The target was a DUF982 domain-containing protein from the Rhizobium/Agrobacterium group. Its site was a mostly helical surface bordered by loops, mixing hydrophobic and charged side chains.

Target sequence: MYPDLPVFIKPLEVEIDGIDQYRHAETAQDLAAMLLGGKWPKSAGGKFHTALWRSMEAIEWYVDADTARAAFVEAAHEVGMHVLPDDMAEIKKAS

Starting antibody Fv: VH: DVQLQESGPGLVKPSQSLSLTCTVTGYSIKEITLLNWIRQFPGNKLEWMGYIFNDEVTNYNPSLKSRISITRDTSKNQFFLQLNSVTTEDTATYYCAIPVQGGEYWGQGTLVTVSA VL: DIVLTQSPTIMSVSPGEKVTLTCSASSSGIGGEIYWYQQKPGSSPKVWIYSTGRLASGVPARFSGSGSGTSYSLTISSMEAEDAASYFCLQTADPPITFGGGTKLELK

All structures and binding outcomes here were computed, and none was measured. Numbering is sequential along each chain, and residues without a heavy-chain or light-chain label belong to the target. Each step mutated the parent sequence, the best design so far.

## Step 1

Heavy-chain valine 57 went to methionine and proline 99 to serine, with light-chain tyrosine 35 to serine and arginine 54 to phenylalanine. The starting design had no reliable pose. The bottom line was poorer predicted binding. The variant also lacked a dependable pose, so contacts offered no explanation.

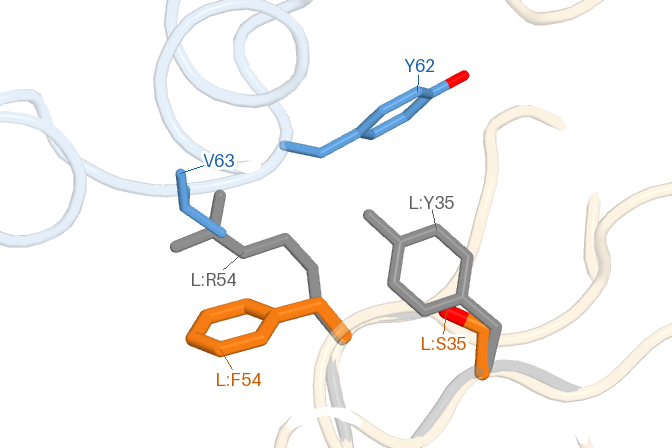
Light-chain arginine 54 to phenylalanine and tyrosine 35 to serine near Tyr62 and Val63, with old side chains gray (overlaid on the new pose), new ones orange and target residues blue. In every panel, a dashed line is a polar contact in that particular model; the description keeps to bonds found in a majority of the models.

## Step 2

Heavy-chain isoleucine 32, its contacts unknown, became leucine. Computed against the parent sequence, binding was flat. The leucine lay against Met56, but was not kept.

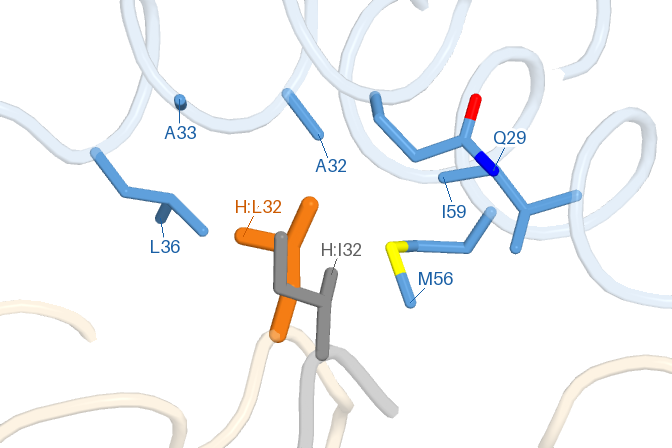
Heavy-chain isoleucine 32 to leucine, with Leu36, Met56 and Ile59.

## Step 3

Still without a trustworthy pose, the parent sequence received heavy-chain serine 28 to lysine and phenylalanine 53 to tryptophan, plus light-chain glycine 31 to serine and tyrosine 50 to isoleucine. This combination greatly improved predicted binding and was carried forward.

Heavy-chain Trp53, in CDR-H2, packed against Leu36, Leu52 and Met56, while light-chain framework Ile50 met Trp61. The other two made no lasting contact. A broad indole ring plausibly suited the hydrophobic patch, though no mutation was tested alone.

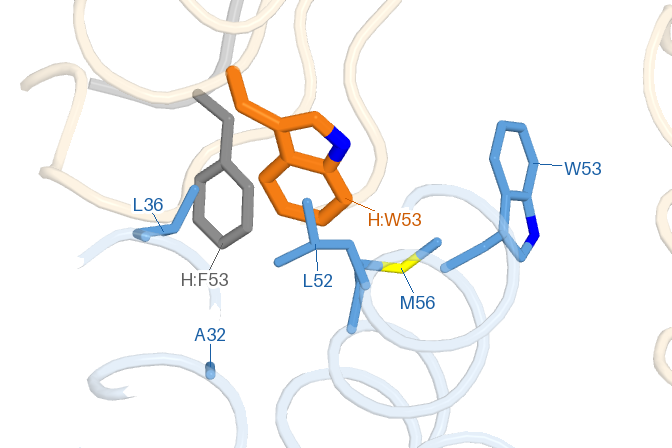
Heavy-chain phenylalanine 53 to tryptophan, with Leu36, Leu52 and Met56.

## Step 4

Heavy-chain tryptophan 53, on that patch, reverted to phenylalanine, and light-chain isoleucine 50, on Trp61, to tyrosine. Heavy-chain proline 99, on Met56 and Trp61, became alanine. The modelled hold on the target loosened.

The phenylalanine lost Leu36, the alanine met Glu60 and Tyr62, and the tyrosine met Tyr62. Reduced packing on Leu36 and Trp61 may have contributed, and the parent sequence stayed.

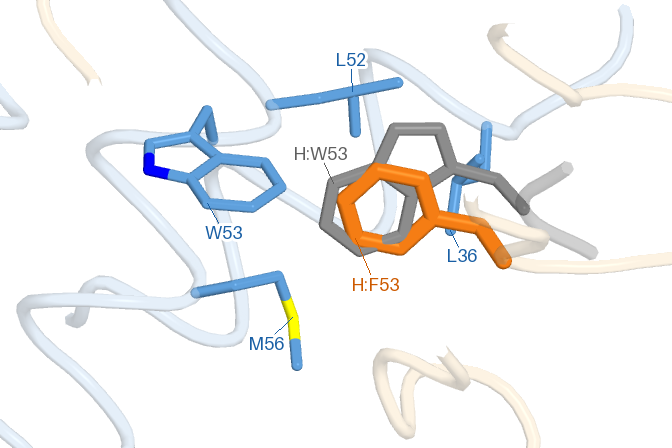
Heavy-chain tryptophan 53 to phenylalanine, with Leu36, Leu52 and Met56.

## Step 5

Heavy-chain tyrosine 51 went to isoleucine, tryptophan 53 to tyrosine and valine 57 to threonine. Together they had covered the hydrophobic patch and target Phe48 and Trp53. Light-chain proline 95, grazing Gly46 and Thr50, became valine. In a word, the prediction was worse, and by a wide margin.

The pose shifted, the new tyrosine touched His49 and Leu52, and the threonine made no stable contact. More polar side chains probably served Leu36 and Phe48 poorly. The set was dropped.

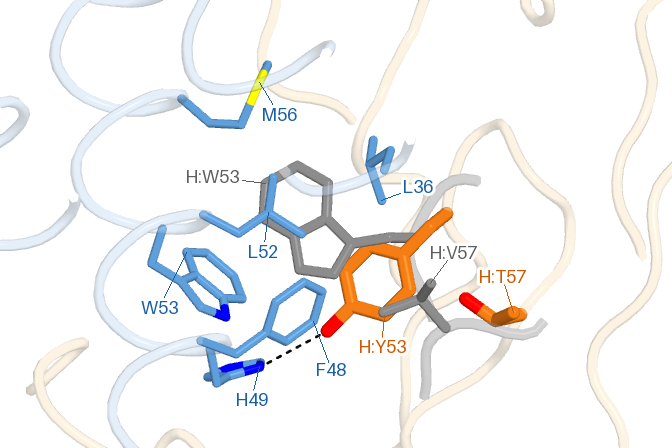
Heavy-chain tryptophan 53 to tyrosine and valine 57 to threonine, with Leu36, Phe48, His49 and Leu52.

## Step 6

Heavy-chain tyrosine 51, on target Trp53, became tryptophan, and heavy-chain glycine 103, whose backbone hydrogen-bonded to Trp61, became lysine. Light-chain tyrosine 35, bonded to target Trp53 and Glu57, became lysine, and light-chain serine 51, brushing Glu57 and Val63, became aspartate. Predicted binding deteriorated sharply.

No reliable pose remained, so the rejection could not be traced to any one mutation.

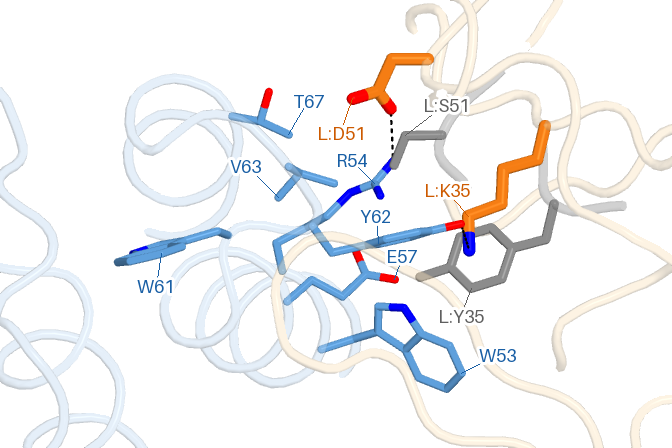
Light-chain tyrosine 35 to lysine and serine 51 to aspartate, with target Trp53, Glu57 and Trp61.

## Step 7

Heavy-chain asparagine 54 went to phenylalanine, threonine 58 to glutamate and glycine 103 to aspartate, with light-chain tyrosine 35 to tryptophan. The first two had skimmed Leu36 and His49, respectively; the others made the hydrogen bonds just described. The upshot was poorer computed binding, and nothing was kept.

The new tryptophan bonded to Glu57 but not target Trp53, and bonds to Trp61 and Arg54 disappeared. These losses may have outweighed the added packing.

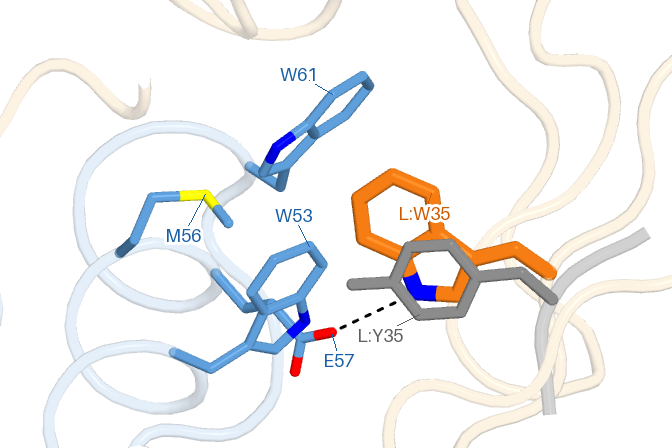
Light-chain tyrosine 35 to tryptophan, with target Trp53, Glu57 and Trp61.

## Step 8

Heavy-chain threonine 58, at the edge of His49, became tyrosine. Against the parent sequence, computed binding was level. The ring also only grazed His49, apparently adding little, and was not retained.

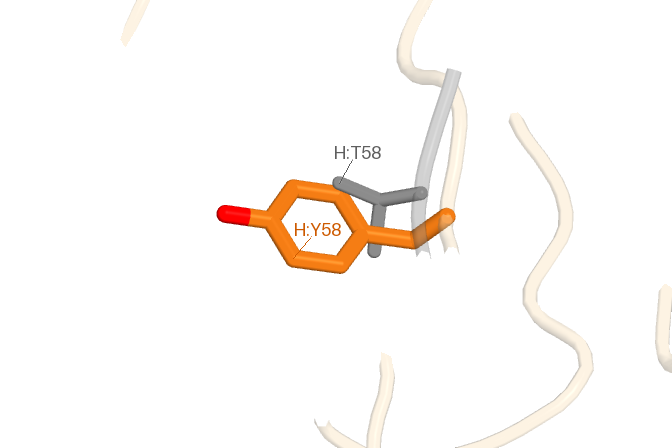
Heavy-chain threonine 58 to tyrosine, with no target residue near enough to draw.

## Step 9

Consider heavy-chain lysine 28 to serine and glutamate 31 to arginine. The lysine had no regular partner, and the glutamate brushed Leu36. The pair worsened predicted binding and was discarded.

The arginine gained a salt bridge with Asp4 and the serine stayed unengaged, so contacts did not explain the decline.

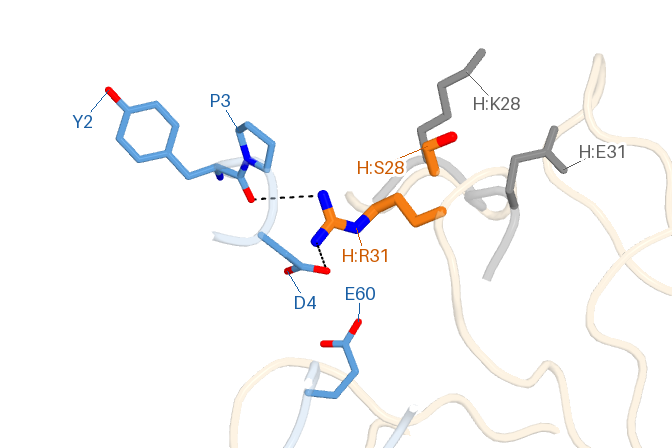
Heavy-chain glutamate 31 to arginine and lysine 28 to serine near Asp4 and Glu60, with the old binder overlaid on the new pose.

## Step 10

Heavy-chain isoleucine 32, on Leu36 and Ile59, became leucine. Heavy-chain tyrosine 51 went to aspartate and light-chain isoleucine 97 to asparagine; both had rested on target Trp53. The modelled hold was about unchanged, so the parent sequence stood.

The aspartate hydrogen-bonded to target His49 and Trp53, while the leucine lost Ile59 and the asparagine made only glancing contacts. Gains and losses perhaps cancelled.

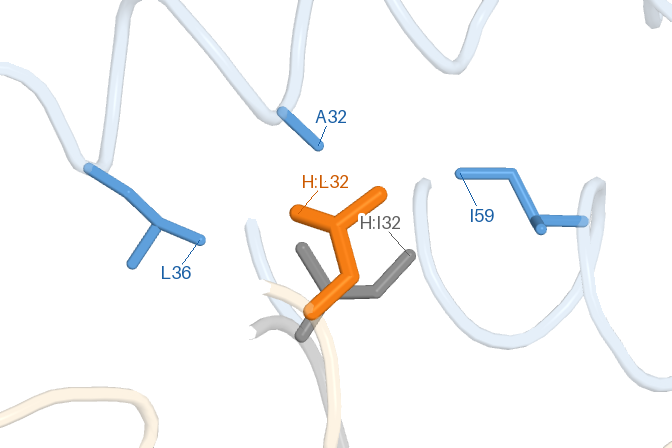
Heavy-chain isoleucine 32 to leucine, with Ala32, Leu36 and Ile59.

## Step 11

Heavy-chain glycine 102, hydrogen-bonded backbone to backbone with Glu60, became serine. One word summed up the prediction: neutral. The bond, which needed no side chain, persisted, and the parent sequence kept glycine.

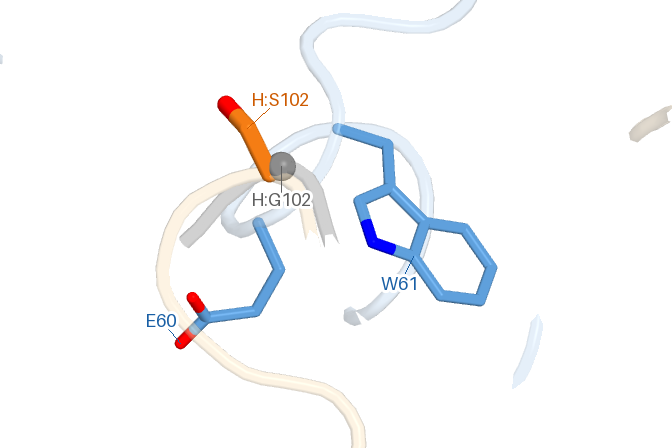
Heavy-chain glycine 102 to serine, with Glu60 and Trp61.

## Step 12

Heavy-chain proline 99, on Met56 and Trp61, became serine. Light-chain glutamate 33, salt-bridged to target Arg54 but close to Glu57, became tyrosine, and light-chain proline 95, skimming Gly46 and Thr50, became valine. Predicted binding improved, and all three were carried forward.

In a shifted pose, the serine retained Met56 and hydrogen-bonded to Glu60, the tyrosine lay against Thr50 and Arg54, and the valine met His49. Relief of charge repulsion and the new bond may both have helped. The serine and valine had each appeared in losing combinations, a reminder that group outcomes do not judge individual mutations.

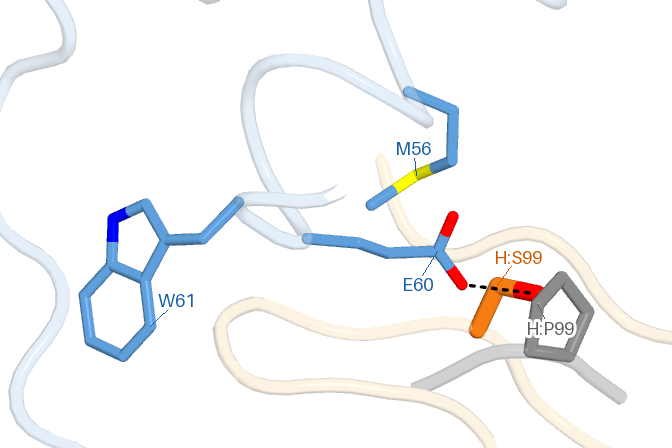
Heavy-chain proline 99 to serine, with Met56, Glu60 and Trp61.

## Step 13

Heavy-chain tyrosine 51, now bonded to His49 and resting on target Trp53, became glutamate. The bottom line was improved predicted binding, and the mutation was kept.

Glutamate preserved both contacts and added a hydrogen bond to target Trp53. Its carboxylate likely suited the indole NH, while its length allowed packing that aspartate, in a different background, had lacked.

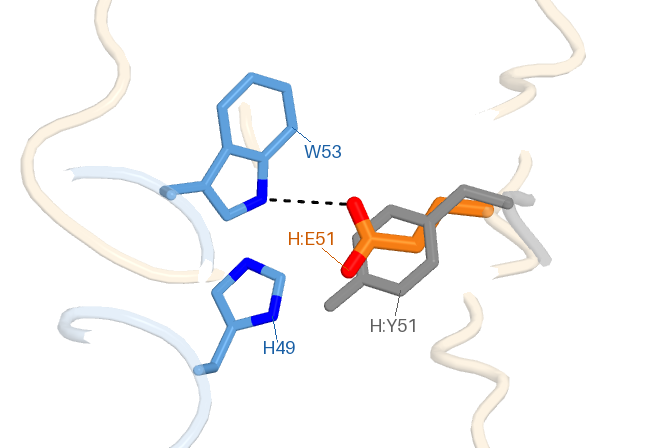
Heavy-chain tyrosine 51 to glutamate, with target His49 and Trp53.

## Step 14

Heavy-chain glutamine 101, in CDR-H3, became arginine. It had touched Asp4 and Ile59 and hydrogen-bonded to the Leu5 backbone. Computed against the parent sequence, the outcome was strongly negative for binding.

Arginine reached Tyr62 and bonded to the Ile59 backbone instead. The shorter, neutral amide probably fitted better beside Leu5, and glutamine stayed.

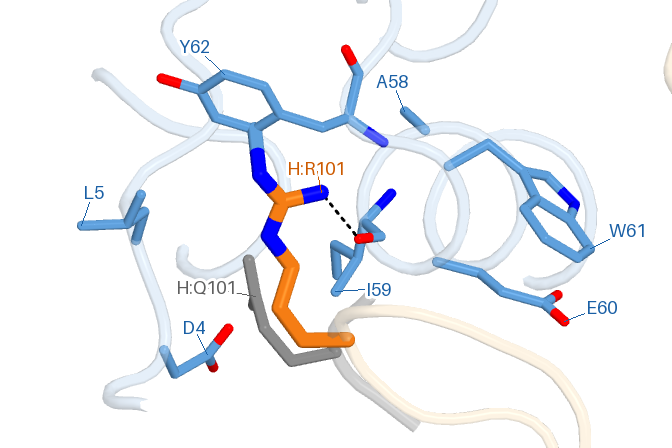
Heavy-chain glutamine 101 to arginine, with Asp4, Leu5, Ile59 and Tyr62.

## Step 15

Heavy-chain aspartate 55, without a steady partner, became glutamate, and light-chain isoleucine 50, on Trp61, became leucine. The modelled hold tightened, and both were kept.

The leucine and heavy-chain Glu104 now packed against Tyr62, while heavy-chain Glu55 remained unengaged. Better enclosure of Tyr62 was a plausible cause, though neither mutation was isolated.

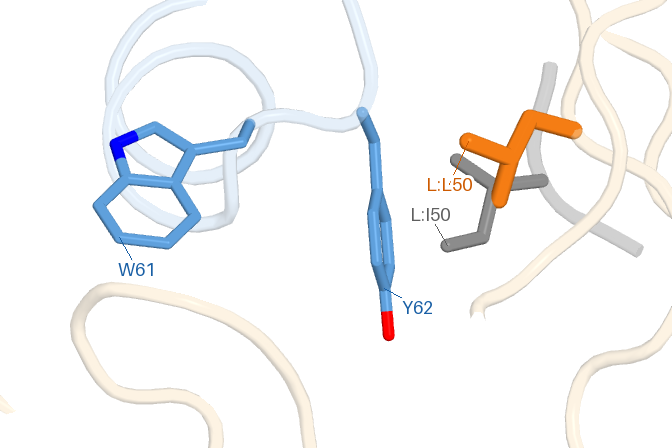
Light-chain isoleucine 50 to leucine, with Trp61 and Tyr62.

## What the predictions favored

Step 15 gave the best design, with far better predicted binding than the start.

Final sequence: VH: DVQLQESGPGLVKPSQSLSLTCTVTGYKIKEITLLNWIRQFPGNKLEWMGEIWNEEVTNYNPSLKSRISITRDTSKNQFFLQLNSVTTEDTATYYCAISVQGGEYWGQGTLVTVSA VL: DIVLTQSPTIMSVSPGEKVTLTCSASSSGISGYIYWYQQKPGSSPKVWILSTGRLASGVPARFSGSGSGTSYSLTISSMEAEDAASYFCLQTADVPITFGGGTKLELK

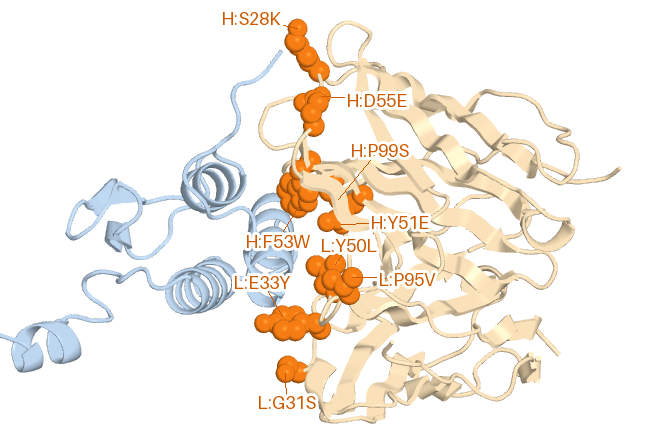
The final complex, with the target pale blue, the binder pale orange and side chains changed from the start as orange spheres.

The predictions favored hydrophobic cover for Leu36, Phe48, Leu52 and Met56, supplied by heavy-chain Trp53 and Val57. Target Trp53 was best served by a hydrogen-bond acceptor, heavy-chain Glu51, beside nonpolar light-chain Val95 and Ile97. In CDR-H3, the preferred side chains were neutral and polar: heavy-chain Ser99 for Glu60, and heavy-chain Gln101 for the Leu5 backbone. Light-chain Tyr33, Tyr35 and Leu50 met target Arg54, Glu57 and Tyr62, respectively.

The clearest thing to avoid was arginine at heavy-chain 101. Smaller rings at heavy-chain 53 and replacements for light-chain Tyr35 were also disfavored, though only tested alongside other mutations.